# Nanobody substitutions against a stress responsive alpha/beta barrel protein

The target is a stress responsive alpha/beta barrel protein from Burkholderiales.

Target sequence: MFSHTVLLKFTRSDEDFFKQIRDYTERMRAECDGVKELHFVQNESSRSSGFTHGFITSFVDEAAHDRYQNVPVHIELKQYMMPHVSDLVVLDSTIS

Starting nanobody, numbered sequentially along the chain: EVQLVESGGGLVQAGGSLRLSCVASGIILENYIMAWYRQPPGNERDWVATIYLGDTFYADSVKGRFTVSRDNAKNTLYLQMNSLEPEDTATYYCWDPKTEIWGQGTLVTVSS

Here is the predicted structure of the unmutated complex.
Amino acid sequence: MFSHTVLLKFTRSDEDFFKQIRDYTERMRAECDGVKELHFVQNESSRSSGFTHGFITSFVDEAAHDRYQNVPVHIELKQYMMPHVSDLVVLDSTIS
Amino acid sequence: EVQLVESGGGLVQAGGSLRLSCVASGIILENYIMAWYRQPPGNERDWVATIYLGDTFYADSVKGRFTVSRDNAKNTLYLQMNSLEPEDTATYYCWDPKTEIWGQGTLVTVSS
Repeated sequence: MFSHTVLLKFTRSDEDFFKQIRDYTERMRAECDGVKELHFVQNESSRSSGFTHGFITSFVDEAAHDRYQNVPVHIELKQYMMPHVSDLVVLDSTIS
Repeated sequence: EVQLVESGGGLVQAGGSLRLSCVASGIILENYIMAWYRQPPGNERDWVATIYLGDTFYADSVKGRFTVSRDNAKNTLYLQMNSLEPEDTATYYCWDPKTEIWGQGTLVTVSS
């Protein structure tokens, strides 16, 4: 199993922005093979270091993660959201 | 202290090319989200391009004509502008969204 977790600081906080991101994640779940988990979540921790949201994703293997990174809907999501991201951090790990 | 210094602006004829530079100090650009914005005369600043690691993102108005890149050894952000048109006339700024620091800007004038 390959885990891909992304923490993000967004500079937008309006509901239309988050709704559009959630719509992208639904499309990605439907269109990508080998995705085990895919969640877009609000960071509920007081120890967040300012990271407001995250993607919690997991894949059957690293090859499935590589395919996910290159599907058109994922490219569209990054094009949409990246102008509104001030910082992000990624944890990628193979979990055996 | 974080400082961003743009250069490379000037007067160019339509169809021409320019390369803008943004030299950073006080931060290491390699691991940062960095952006180019432009402010046409009498208008608000518009987003142009964003770079994060090897990923690049562009406004629709510049896709296929502009390329953002980074030289990590020189801690410098670039904007290659090709096929310039008069509507590209603006002051161009590099911006660090994490620190909210702007550069001073460099003027690009595209003549017909």

All structures are computed models, and the binding outcomes drawn from them are predictions, not measurements.

## Step 1: D55Q+P97Y

With D55Q+P97Y, the binder is predicted to hold the target far more loosely than the starting design does. Originally, binder Asp55 in CDR2 forms a salt bridge with target Lys78, and Pro97 in CDR3 rests against target Ser86. The variant has no reliably modelled binding arrangement. Glutamine removes a charge and tyrosine replaces a compact ring with a bulky one, so either could be responsible. The starting design remains the current lead.

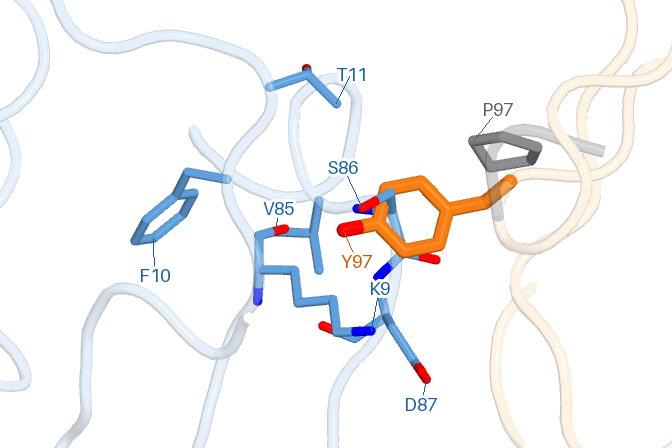
P97Y overlaid on the earlier pose near target Val85, Ser86 and Asp87, with the old side chain gray, the new one orange and target residues blue. In every panel, a dashed line is a polar contact in that particular model; the text follows the consensus of the predictions, so the two can differ.

## Step 2: D55Y+K98H

Variant D55Y+K98H has much lower predicted affinity than the current lead. It removes the charged partners of target Lys78 and Asp87, which pair with binder Asp55 and CDR3 Lys98, respectively. Tyrosine is neutral and histidine mostly so, and the complex can no longer be modelled with confidence. Lost charge pairing is a plausible cause, but the two substitutions cannot be separated.

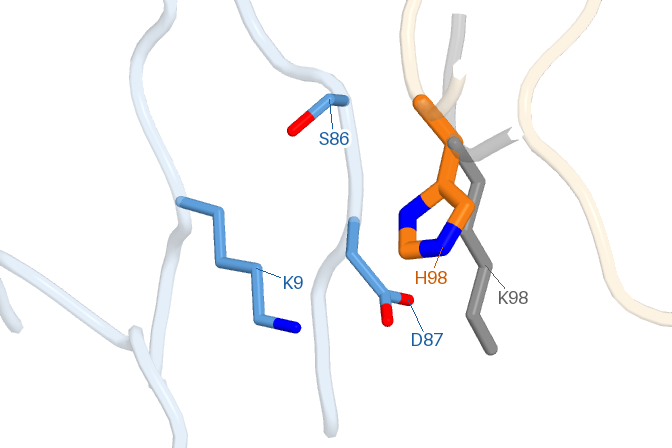
K98H with target Lys9, Ser86 and Asp87.

## Step 3: I33F+F57Q

Given I33F+F57Q, predicted binding drops. In the current lead, binder Ile33 in CDR1 lies against target Val85, Ser86 and Asp87, while Phe57 in CDR2 covers the helical residues Lys78, Gln79 and Met82. The variant's placement is uncertain. Phenylalanine may crowd the first site, or polar glutamine may cover the second poorly.

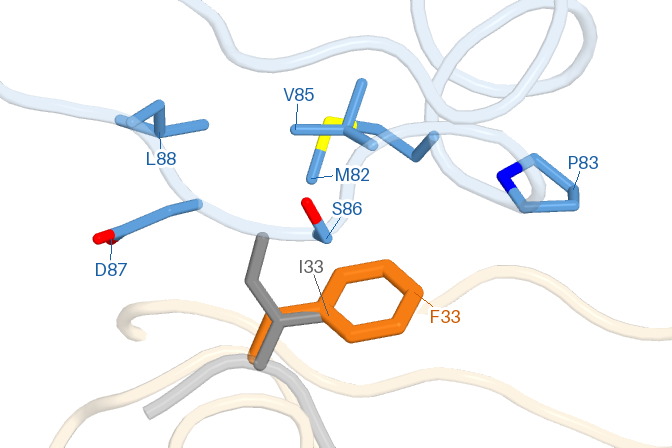
I33F overlaid on the earlier pose beside target Val85, Ser86, Asp87 and Leu88.

## Step 4: Y58H

The binder is changed by Y58H, with no net effect on predicted binding. Tyr58 in CDR2 makes a backbone hydrogen bond with target Gln79, and His58 keeps it. This suggests that the interaction depends little on which ring is present. The current lead retains tyrosine.

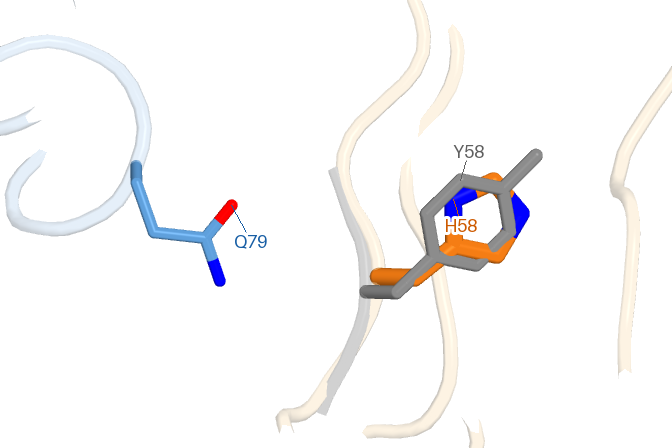
Y58H with target Gln79.

## Step 5: Y52M

For Y52M, the prediction is a large loss in affinity. Binder Tyr52 in CDR2 sits against target Met82 and Leu88, whereas the methionine variant yields no dependable complex. Methionine suits such nonpolar neighbours chemically, so the loss may reflect a need for the broad, rigid shape of a ring. Tyr52 stays.

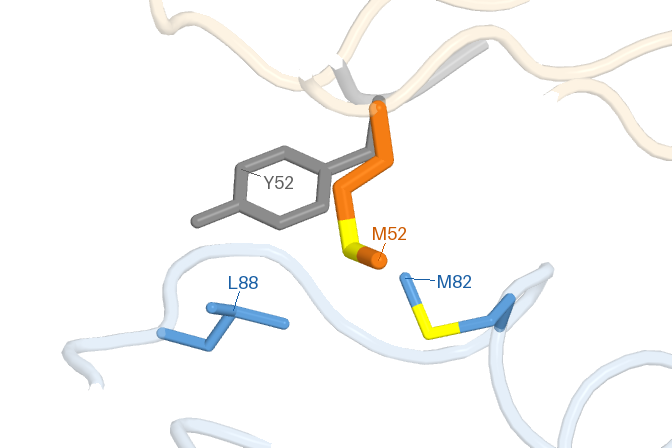
Y52M with target Met82 and Leu88.

## Step 6: K98N

Once K98N is introduced, the binder is expected to bind more loosely. Binder Lys98 both lies against target Asp87 and forms a salt bridge with it. Asparagine is shorter and uncharged, and the variant cannot be positioned reliably. This isolated substitution supports the inference that lysine's reach and positive charge matter here, and it is not kept.

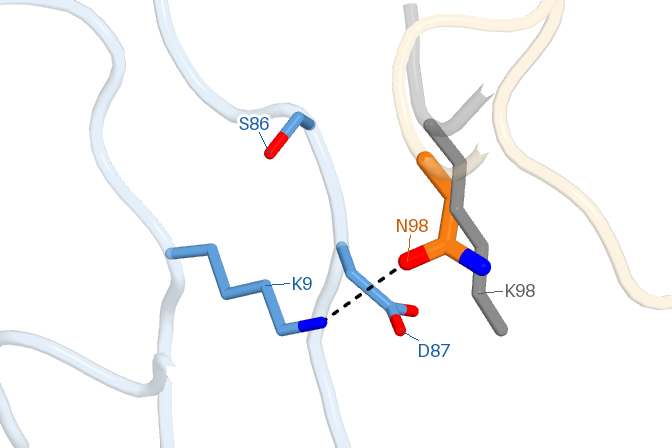
K98N with target Lys9, Ser86 and Asp87.

## Step 7: P97F

Against the current lead, P97F has far lower predicted affinity. The contact between binder Pro97 and target Ser86 gives way to an uncertain binding arrangement. Together with the tyrosine variant in step 1, this suggests either too little room for an aromatic ring or a need for proline to hold CDR3 in shape.

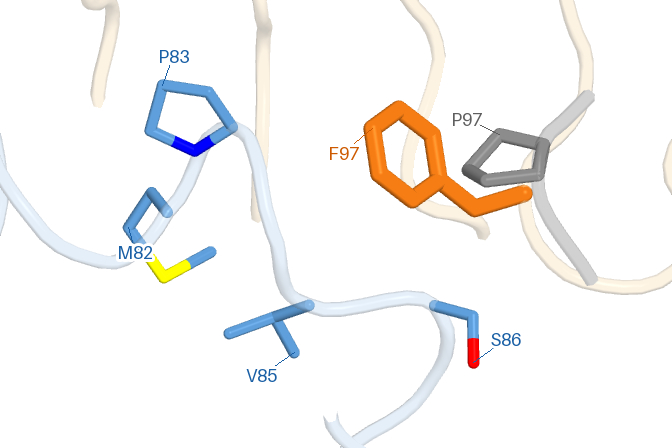
P97F overlaid on the earlier pose near target Met82, Pro83, Val85 and Ser86.

## Step 8: F57W

With F57W, predicted binding rises. Binder Trp57 meets the same target residues as phenylalanine did: Lys78, Gln79 and Met82. Its larger ring system probably covers more of the methionine and of the nonpolar stem of the lysine. The gain comes even though binder Asp55 loses its salt bridge with Lys78, so that pairing appears dispensable in this context. The variant becomes the current lead.

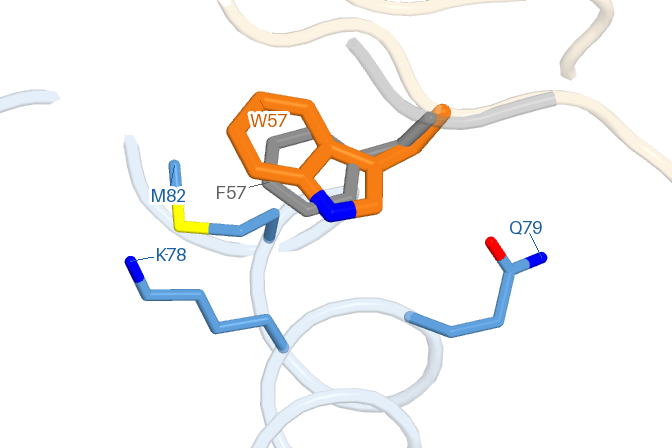
F57W with target Lys78, Gln79 and Met82.

## Step 9: I33L

The substitution I33L brings a severe impairment of predicted binding. Binder Ile33 rests on target Val85, Ser86 and Asp87, but with leucine no trustworthy arrangement emerges. The two side chains match in size and are both hydrophobic, which points to shape as the likely cause. Isoleucine branches closer to the backbone and may fit this stretch more closely. It is retained.

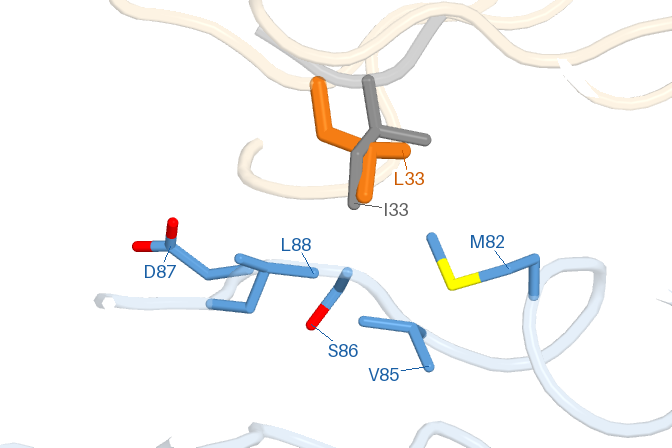
I33L with target Met82, Val85, Ser86, Asp87 and Leu88.

## Step 10: D55V+W57L

D55V+W57L probably costs a great deal of affinity, according to the prediction. In the current lead, binder Asp55 only grazes target Lys78, while Trp57 covers Lys78, Gln79 and Met82. The variant does not settle into a credible complex. Losing the large aromatic surface is a plausible explanation, although valine at position 55 may also contribute.

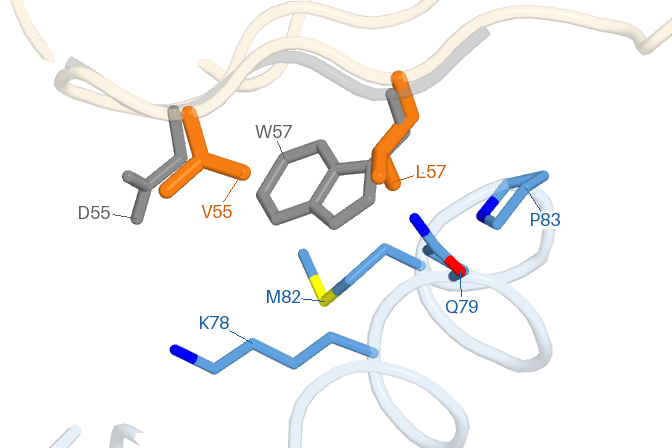
D55V+W57L with target Lys78, Gln79, Met82 and Pro83.

## Step 11: I33K+Y58F

Carrying I33K+Y58F, the binder is predicted to bind much more weakly. The current lead has Ile33 against target Val85 through Asp87 and a backbone hydrogen bond between Tyr58 and target Gln79. Neither can be confirmed in the poorly defined variant complex. Lysine could in principle pair with Asp87, but it lacks isoleucine's compact nonpolar shape. Its effect is not isolated from the loss of the Tyr58 hydroxyl.

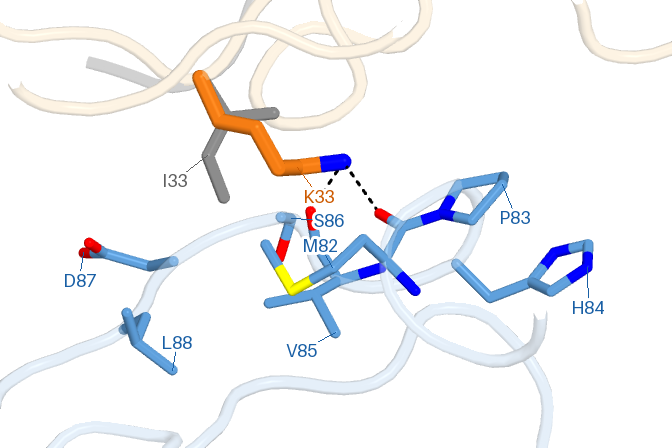
I33K with target Met82, Val85, Ser86, Asp87 and Leu88.

## Step 12: G54D

Variant G54D shows higher predicted affinity and becomes the current lead, keeping Trp57. Neither glycine nor aspartate at this CDR2 position touches the target consistently, so the contacts do not explain the gain. An indirect effect on loop shape or surface charge is possible.

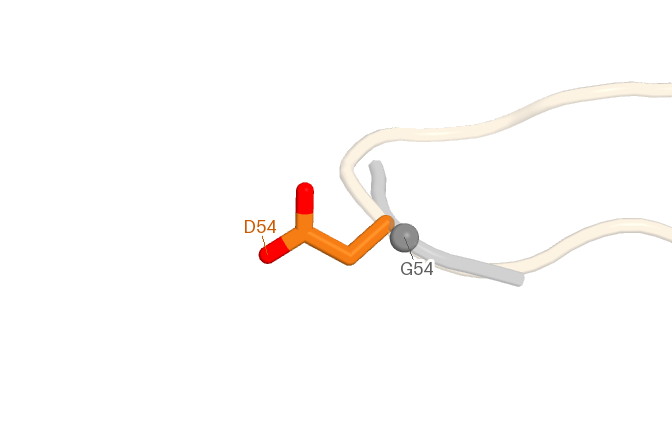
G54D, with no target residue near enough to be drawn.

## Step 13: W57Y

Given W57Y, predicted binding falls. In the current lead, binder Trp57 lies against target Lys78 and Met82. Tyrosine reaches these and Gln79 as well, yet fares worse. As in step 8, the broader tryptophan ring is preferred, which suggests that how well the surface is covered matters more than how many residues are touched. Trp57 is kept.

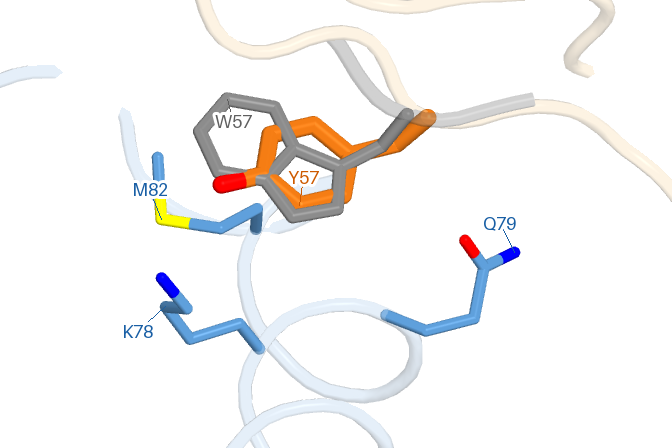
W57Y with target Lys78, Gln79 and Met82.

## Step 14: T50L

Changing the binder by T50L strongly impairs predicted binding. Thr50 in CDR2 only brushes target Met82 and Pro83. Leucine makes fuller contact with Met82, but binder Ile33 loses the contact it has with target Leu88 in the current lead. The larger side chain may disturb the fit of its neighbours, and threonine stays.

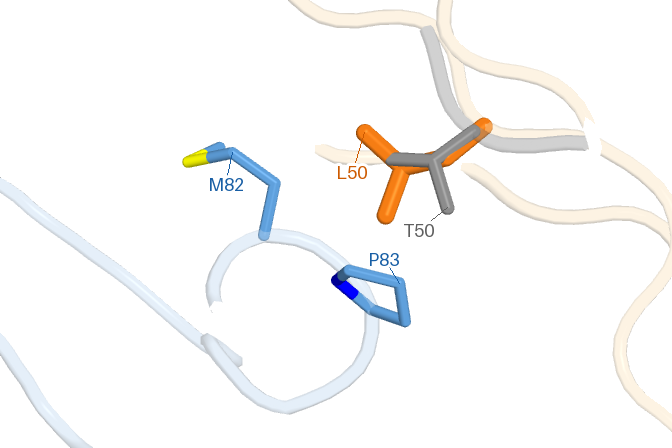
T50L with target Met82 and Pro83.

## Step 15: I33W

The prediction for I33W is a steep loss in affinity. Binder Ile33 now contacts target Val85, Asp87 and Leu88, and the tryptophan variant has no well-defined placement. The ring is probably too bulky. Alongside the phenylalanine, leucine and lysine variants, this suggests a site with a narrow preference for isoleucine's shape.

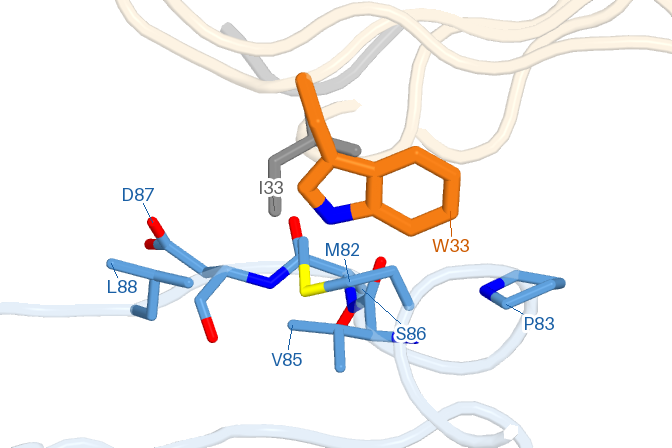
I33W overlaid on the earlier pose beside target Val85, Ser86, Asp87 and Leu88.

## Step 16: T99L+E100N

Once T99L+E100N is introduced, the binder is predicted to bind more tightly, and the variant becomes the current lead. These CDR3 positions make no sustained contact with the target before or after, so the contacts leave the gain unexplained. The pair might influence how neighbouring Pro97 and Lys98 are presented, or removing a negative charge might ease the approach to target Asp87. Neither substitution can be credited alone.

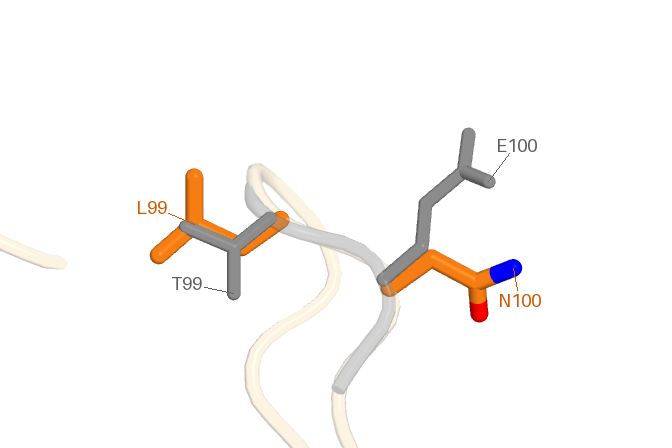
T99L+E100N, with no target residue near enough to be drawn.

## Step 17: Y58H

Relative to the current lead, Y58H gives similar predicted affinity. As in step 4, both tyrosine and histidine at binder position 58 make the backbone hydrogen bond with target Gln79. The tolerance therefore persists in the altered background, and Tyr58 is retained.

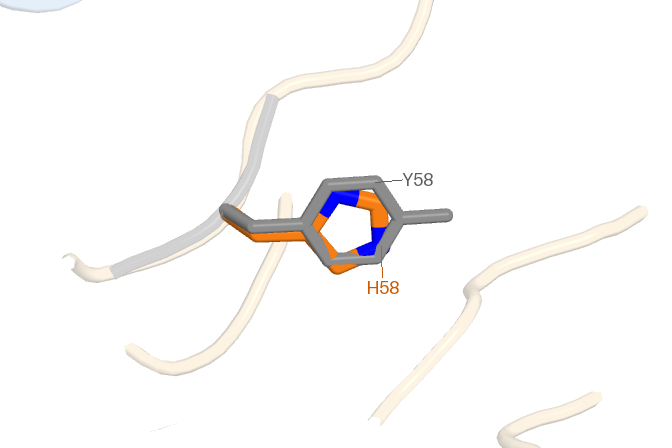
Y58H, with no target residue near enough to be drawn.

## Final design

The best design is the lead from step 16, which carries G54D+F57W+T99L+E100N. Its predicted binding is far stronger than that of the starting nanobody, and its interface is modelled with confidence.

Final sequence: EVQLVESGGGLVQAGGSLRLSCVASGIILENYIMAWYRQPPGNERDWVATIYLDDTWYADSVKGRFTVSRDNAKNTLYLQMNSLEPEDTATYYCWDPKLNIWGQGTLVTVSS

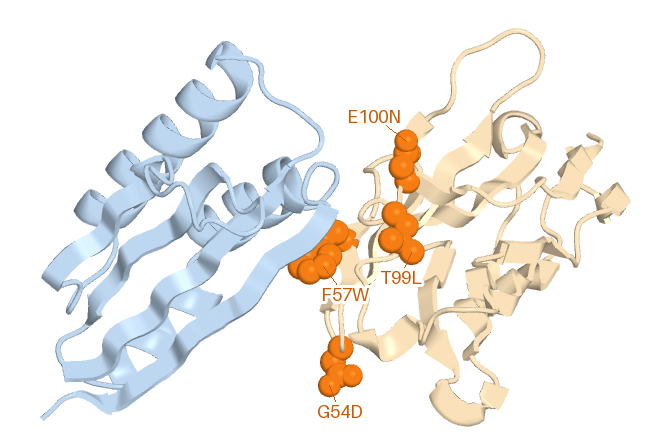
The whole final complex, with the target pale blue, the binder pale orange and the side chains that differ from the start as orange spheres.

## What the predictions favor against this target

On the target's helix, the predictions favor a broad aromatic side chain over Lys78 and Met82, best supplied among the tested residues by binder Trp57. Binder position 58 makes a backbone hydrogen bond with Gln79 and accepts tyrosine or histidine. Framework Trp47 contacts target Pro83 but was not varied.

Along target Val85 through Leu88, the predictions favor the original binder residues: branched Ile33 against Val85 and Asp87, aromatic Tyr52 against Leu88, compact Pro97 against Ser86, and positively charged Lys98 paired with Asp87. Away from direct contact, Asp54 and the Leu99 and Asn100 pair are favored for reasons that remain unclear.

The changes to avoid are replacing Ile33, even with leucine, putting leucine at position 50 or an aromatic ring at 97, removing the charge at 98, and giving up the ring at 52 or the tryptophan at 57. An added contact does not by itself signal better predicted binding.